# Antibody swaps against a DUF83 domain-containing protein

The target is a DUF83 domain-containing protein from Thermoplasmatales: MRPEEYRGTDVSYSQICDRRLWLSLHNIYISDGNEFIKEGKYLSEVRKHPGYRSVRIGSNVIDNLEIMSDGSMIVHEYKRGRRALKADLLQVAHYLNCLLEIYGKEATGVLHLSGSRKTVTISLNDYLDDLDRAYLLIDTMRSAEIPKARRNPFCRRGCSFVEFCWG

The starting antibody Fv, with VH and VL each numbered sequentially: VH: QVQLQQPGAELVKPGASVKLSCKASGYTFTDYYMNWVKQRPGQGLEWIGNIHPDVGIGNYNERFKSKATLTVDTSSSTAYMQLSSLTSDDSAVYYCARLGGLYSGLDYWGQGTLVTVSA VL: EIVMTQAAPSVPVTPGESVSISCRSSKSFESTWWGNRLYWFLQRPGQSPQLLIYRVSNRASGVPDRFSGSGSGTAFTLRISRVEAEDVGVYYCLQADGVFLTFGAGTKLELK

This is the structural model for those sequences.
């Protein structure tokens, strides 16, 4: 598959919960759908940033894409938490990979953490191996049977499927 | 330092089963597929299958689906391969090897376990 | 099913000479993300296989620059310039198709 055919939310789920990933890959949704996209978009609507908002790249929607005068690109993603989670870092790296595939240009990622008012800069080259393994897991999971429910921190932090798994 | 530790040898009887181990250290065990490879004396390498330790999904070469079963114990960072209904054709060295990903391939290998099926 | 062919079962070589080892796949596995997922391994006598080359032409860490890989489509070559005694062993190519892996039969490098 091409990078832009993978969804950034599935790359994120690959780092969080294999059963939630499986449900997403099989288009199984309850009420609200995407737990992480709503929080990211909420935060970015509160803070307006220079650049194009909600940019569609293949199967992905990027919060903010800033294009500099020299043609270089910056992906801005916004999260509510205090510290960068690997799932969030890899999601941004995935968007950088999609831009490289489609435009042939390296971009830089910036993850904005409103809880700590910090930013984290992301380079695609630092995450190539992690993306490789995430895409491989996603491809394997498409044809797999549903994984068993396993308790993890996301179950308490807003997983839409808590009742399905434990109820 | 990535290390994959395997017992040196196993002596088993025809018709029995054996469970081979591969203990991983120096990396996050649950992030990488573990592969198993067969090599008969004087012969080439033959891919048996792999398993993702986090989800427990195994992928098998069709030739080995009825022979091999791949499992893991994530608490001990150990991958296992059970070989069933052993015959002299199963006498071989069996390697475990980590798949670093499709970028880097099979980047780290165990020393192999020599399985001898006594006739 | 993928078939990997290493046509030469052995190649004799004089120390200091260069040698090429060929590998062919039954179909192309070109990918925009992973590139060509073709790998080369050396197994020295009594040792585990060692990764030499990943994705056609990239040397693994610690591999001398006298080893080089090339190829495209279904035809691939490992070149060893200025062969040394430590290069004796069996060379395997490996093709990946997603998580499914297939080895070639191997080519033994022998000094004369």
């Amino acid at each position: 598959m091409r990078p832009e055919e993978y969804r950034g939310t599935d790359v994120s789920y690959s780092q969080i919960c294999d059963r939630r990933l499986w449900l997403s890959l099989h288009n199984i949704y309850i009420s609200d759908g995407n737990e992480f996209i709503k929080e990211g978009k909420y935060l970015s609507e509160v803070r307006k940033h220079p650049g194009y908002r909600s940019v569609r790249i293949g199967s992905n929607v990027i919060d903010n894409l800033e294009i500099m005068s020299d043609g270089s690109m910056i992906v801005h993603e916004y999260k509510r938490g205090r510290r960068a989670l690997k799932a969030d870092l890899l999601q941004v790296a995935h968007y950088l990979n999609c831009l490289l595939e489609i435009y042939g240009k390296e971009a830089t990622g910036v993850l904005h953490l409103s809880g700590s008012r910090k930013t984290v800069t992301i380079s695609l080259n630092d995450y190539l191996d992690d993306l490789d393994r995430a895409y491989l897991l996603i491809d394997t999971m498409r044809s797999a049977e549903i994984p068993k429910a396993r308790r993890n921190p996301f179950c308490r932090r807003g997983c839409s499927f808590v009742e399905f798994c434990w109820g | 330092q990535v290390q994959l530790q395997q017992p040196g040898a196993e002596l088993v009887k025809p018709g029995a089963s054996v469970k081979l181990s591969c203990k991983a250290s120096g990396y996050t065990f649950t992030d990488y597929y573990m592969n198993w490879v067969k090599q008969r004396p004087g012969q080439g390498l033959e891919w048996i299958g792999n398993i993702h330790p986090d989800v427990g999904i195994g992928n098998y070469n069709e030739r080995f689906k009825s022979k091999a079963t791949l499992t893991v114990d994530t608490s001990s960072s150990t991958a296992y391969m059970q070989l069933s209904s052993l015959t002299s054709d199963d006498s071989a060295v069996y390697y475990c090897a980590r798949l670093g990903g499709l970028y880097s391939g099979l980047d780290y290998w165990g020393q192999g376990t020599l399985v001898t099926v006594s006739a | 099913e993928i078939v990997m062919t290493q046509a030469a079962p052995s190649v004799p070589v004089t120390p200091g000479e260069s040698v090429s080892i060929s590998c062919r796949s039954s179909k192309s596995f070109e990918s925009t993300w992973w590139g060509n997922r073709l790998y080369w391994f050396l197994q020295r006598p009594g040792q585990s296989p060692q990764l030499l080359i990943y994705r056609v032409s990239n040397r693994a860490s610690g591999v001398p620059d006298r080893f080089s890989g090339s190829g495209s489509g279904t035809a691939f070559t490992l070149r060893i310039s200025r062969v040394e005694a430590e290069d004796v062993g069996v060379y395997y190519c490996l093709q990946a198709d997603g998580v499914f892996l297939t080895f070639g039969a191997g080519t033994k490098l022998e000094l004369k």

Every structure here is a computed model, and every binding outcome is a prediction rather than a measurement.

## Around CDR-H2

The first mutant, VH Val55Asp, ranks far worse than the starting design. The valine rests against target Asp18 and Leu137, whereas the mutant cannot be placed reliably on the target. A carboxylate here would probably repel Asp18 and make a poor partner for the leucine.

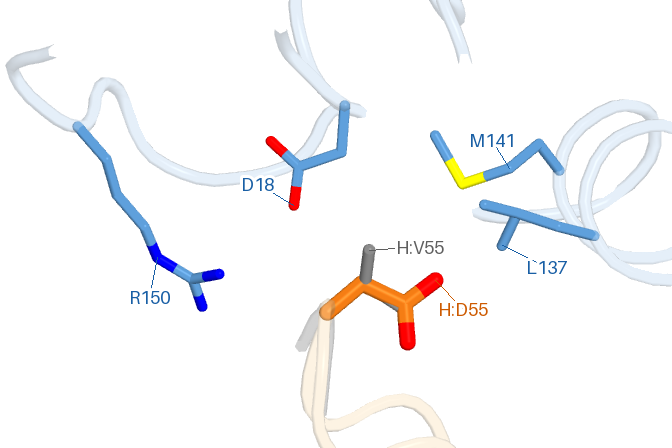
VH Val55Asp, overlaid on the earlier pose near target Asp18, Leu137, Met141 and Arg150, with the old side chain gray, the new one orange and target residues blue. Dashes in these pictures mark polar contacts in a single prediction; the text goes by what most predictions agree on, which may be fewer bonds.

Together, VH Asp31Pro and VH Ile57Gly rank lower than the start. Proline only grazes target Arg133, losing a backbone hydrogen bond, and glycine gives up the isoleucine's contact with target Thr140 and Ala144. VH Val55 also leaves its partners. Either swap could be responsible.

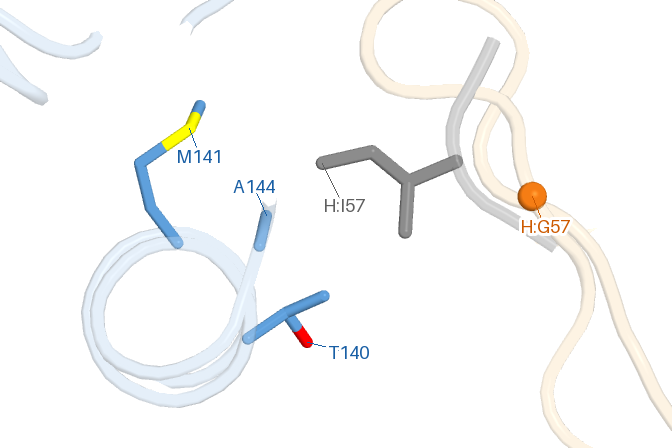
VH Ile57Gly with target Thr140, Met141 and Ala144.

For VH Asp54Gly, the predicted effect is positive. The aspartate sits close to target Asp18, pairing like charges. Glycine removes that pairing while keeping the backbone hydrogen bond to target Arg150, so the gain likely comes from relieved repulsion. This mutant becomes the working design.

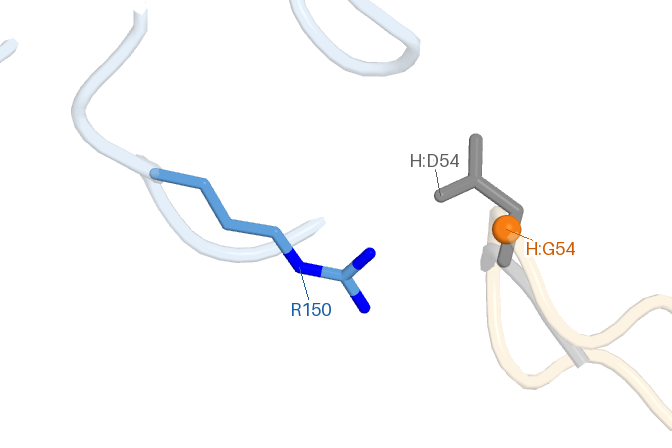
VH Asp54Gly with target Arg150.

VH Val55Gln ranks far lower than the working design. Glutamine still touches target Asp18 and Leu137, but this position's backbone bond to target Arg150 disappears. The bonds from VH Tyr103 and Ser104 to target Asp129 also go, despite new bonds elsewhere. Even without a charge, a polar side chain seems ill suited to valine's place.

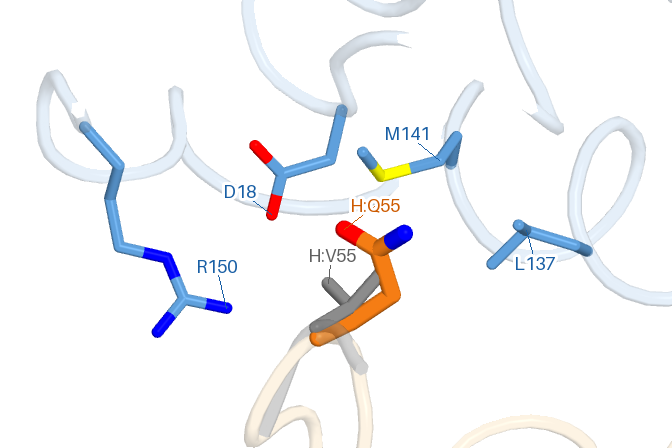
VH Val55Gln with target Asp18, Leu137, Met141 and Arg150.

## CDR-H3 and the surrounding loops

With VH Gly100Tyr, the ranking is essentially unchanged. The backbone still bonds to target Arg133, and the new ring lies against target Asp129. Contacts with target Asp132 increase, while VH Asp31 loses a salt bridge to target Lys86. There is apparently room for a large side chain, but no clear benefit from this one, and glycine stays.

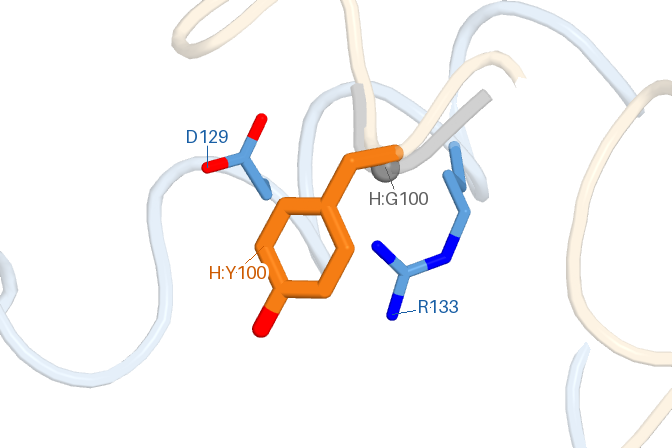
VH Gly100Tyr with target Asp129 and Arg133.

The mutant combining VH Val55Ile and VH Ser104Arg ranks worse. Isoleucine keeps valine's packing and reaches target Met141, but lacks the backbone bond to target Arg150. Arginine trades serine's side-chain and backbone hydrogen bonds with target Asp129 for a salt bridge, and VH Gly100 loses its bond to target Arg133. The added bulk may disturb these loops, though the two swaps cannot be judged separately.

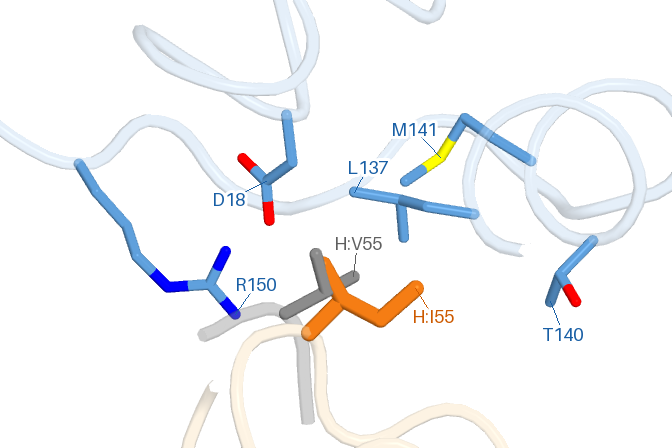
VH Val55Ile with target Asp18, Leu137, Thr140, Met141 and Arg150.

Pairing VH Asp31Phe with VL Trp33Leu has a negative predicted effect. Phenylalanine gives up the salt bridge to target Lys86 and the backbone bond to target Arg133, with which VH Tyr32 and Gly100 also lose contact. The tryptophan touches target Pro3, Asn97 and Tyr135; the leucine instead settles among target Leu100, Leu124 and Leu128. That hydrophobic match looks reasonable, but may be outweighed by the losses around Arg133.

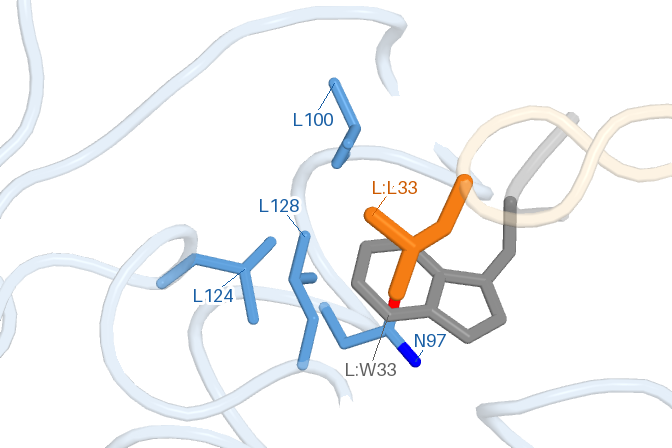
VL Trp33Leu with target Asn97, Leu100, Leu124 and Leu128, the old binder overlaid on the new pose.

VH Gly100Lys ranks higher and becomes the working design. Lysine keeps the backbone bond to target Arg133 and lies against target Asp129, while VH Tyr103 gains a backbone bond to target Asp132. Tyrosine made these contacts too without a net gain, so the difference plausibly comes from positive charge near the acidic residues, although the lysine forms no salt bridge in this model.

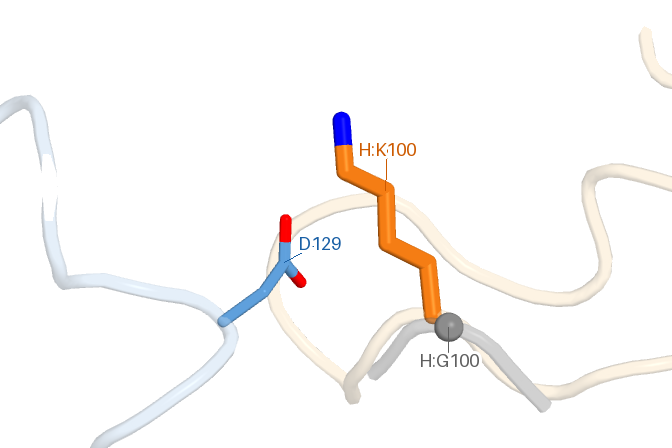
VH Gly100Lys with target Asp129.

The next mutant, VH Tyr103Asp, ranks lower. It loses the ring's packing against target Leu128 and the backbone bond to target Asp129, and puts a negative charge beside that aspartate. VH Lys100 now forms a salt bridge with Asp129, but this apparently cannot offset the repulsion and lost packing.

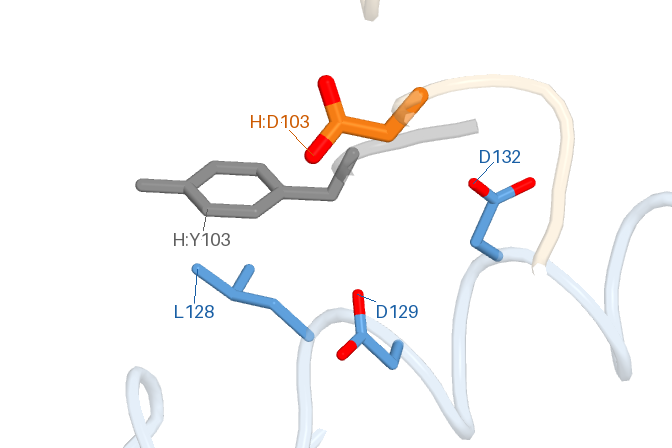
VH Tyr103Asp with target Leu128, Asp129 and Asp132.

The predicted effect of VH Lys100Asp is strongly negative. Where lysine lay against target Asp129, like charges now meet. This position's backbone bond to target Arg133 is lost, along with the contacts VH Asp31 and Tyr32 make there. Charge seems to matter more than size at this site: lysine ranks above the neutral glycine and tyrosine, and aspartate well below lysine.

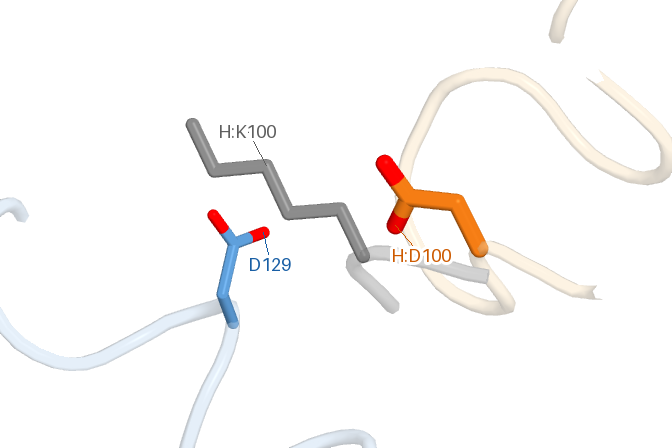
VH Lys100Asp with target Asp129.

Made together, VH Gly101Leu and VL Arg37Phe rank worse. Leucine touches target Leu136 but forfeits glycine's backbone bond to target Asp129. Phenylalanine finds no lasting partner, whereas arginine forms a salt bridge with target Asp132. VH Lys100 loses its contacts too. Both swaps remove a polar link to the acidic patch, so either may contribute.

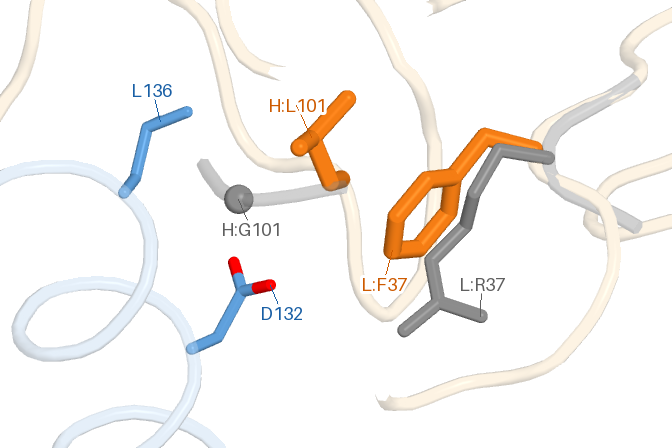
VH Gly101Leu and VL Arg37Phe with target Asp132 and Leu136, the old binder overlaid on the new pose.

VH Ser104Phe ranks lower than the working design. The ring touches target Asp129 but replaces neither of serine's hydrogen bonds to it, and neighbouring VH Tyr103 loses its backbone bond to the same residue. Taken with the earlier arginine mutant, this suggests that a small hydrogen-bond donor fits best.

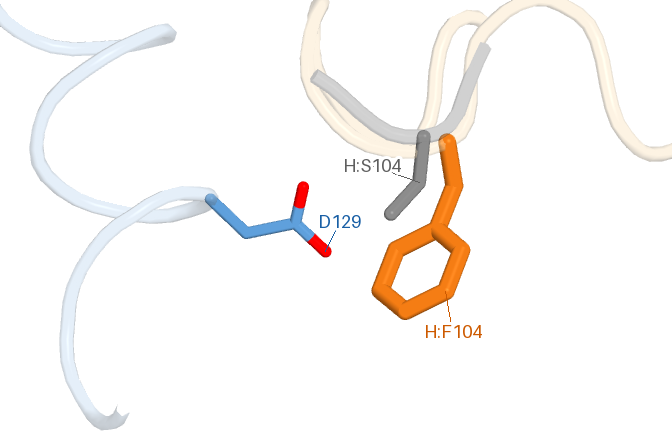
VH Ser104Phe with target Asp129.

## CDR-H1 and CDR-L3

The combination of VH Tyr33Phe and VL Phe100Pro ranks better, and both swaps enter the working design. Tyrosine hydrogen-bonds to target Thr140 and to the backbone of target Leu136 and Leu137; phenylalanine drops those bonds and packs against both leucines. VH Ile57 gains contact with target Met141, and VL Trp34 with target Asn97 and Leu124. A nonpolar ring may suit the leucines better. However, although neither residue at VL position 100 holds a target contact, proline could help by shaping its loop, so the credit cannot be assigned.

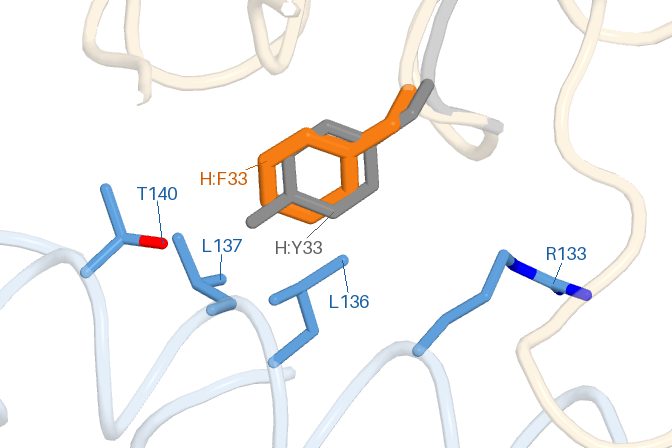
VH Tyr33Phe with target Arg133, Leu136, Leu137 and Thr140.

VH Phe33Trp ranks about level with the working design. The larger ring keeps both leucine contacts, reaches target Thr140 and Arg133, and hydrogen-bonds to the Arg133 backbone, while VL Trp34 loses target Leu124. The contacts do not settle why this brings no gain. Phenylalanine is retained.

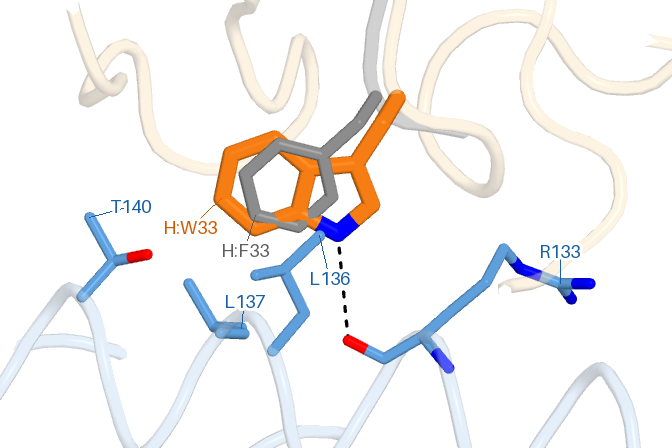
VH Phe33Trp with target Arg133, Leu136, Leu137 and Thr140.

Swapping in asparagine, VH Phe33Asn, ranks far worse. The short polar side chain keeps no stable hold on the target, abandoning phenylalanine's packing against target Leu136 and Leu137. VL Arg55 also loses its salt bridge to target Asp132. Covering these leucines appears important, and each aromatic residue tried reaches at least one of them.

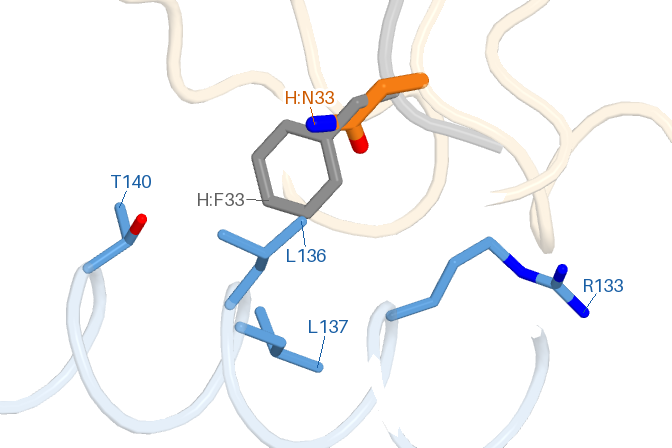
VH Phe33Asn with target Arg133, Leu136, Leu137 and Thr140.

## The interface as a whole

The best design carries VH Tyr33Phe, VH Asp54Gly, VH Gly100Lys and VL Phe100Pro. It ranks far higher than the start, and its interface is modeled with confidence.

Its sequence: VH: QVQLQQPGAELVKPGASVKLSCKASGYTFTDYFMNWVKQRPGQGLEWIGNIHPGVGIGNYNERFKSKATLTVDTSSSTAYMQLSSLTSDDSAVYYCARLKGLYSGLDYWGQGTLVTVSA VL: EIVMTQAAPSVPVTPGESVSISCRSSKSFESTWWGNRLYWFLQRPGQSPQLLIYRVSNRASGVPDRFSGSGSGTAFTLRISRVEAEDVGVYYCLQADGVPLTFGAGTKLELK

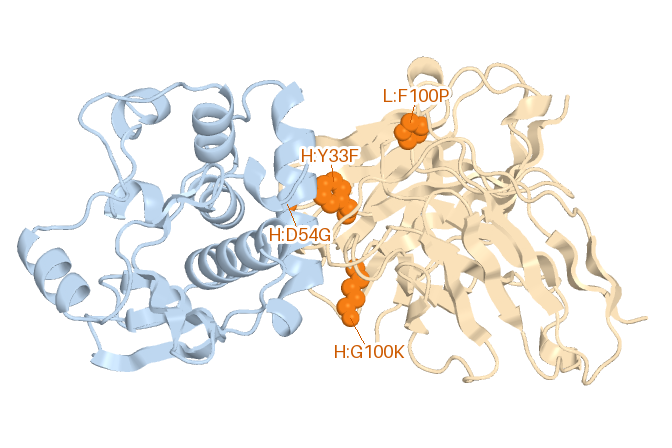
The final complex, with the target pale blue, the binder pale orange and side chains that differ from the start as orange spheres.

Against the target's Leu136, Leu137, Thr140 and Met141, the predictions favor hydrophobic cover: phenylalanine or tryptophan at VH 33, valine at VH 55 and, less certainly, isoleucine at VH 57. Beside target Asp18 and Arg150, they favor glycine at VH 54.

Around target Asp129 and Asp132, they favor positive charge and well-placed hydrogen bonds, supplied by VH Lys100, VH Ser104 and the backbone of VH Tyr103, whose ring also covers target Leu128. VL Arg37 and Arg55 add salt bridges to Asp132, and VH Asp31 bonds through its backbone to target Arg133, though none of these is tested alone.

The predictions disfavor acidic side chains at VH 54, 55, 100 and 103, polar amides at VH 33 and 55, and bulk at VH 104.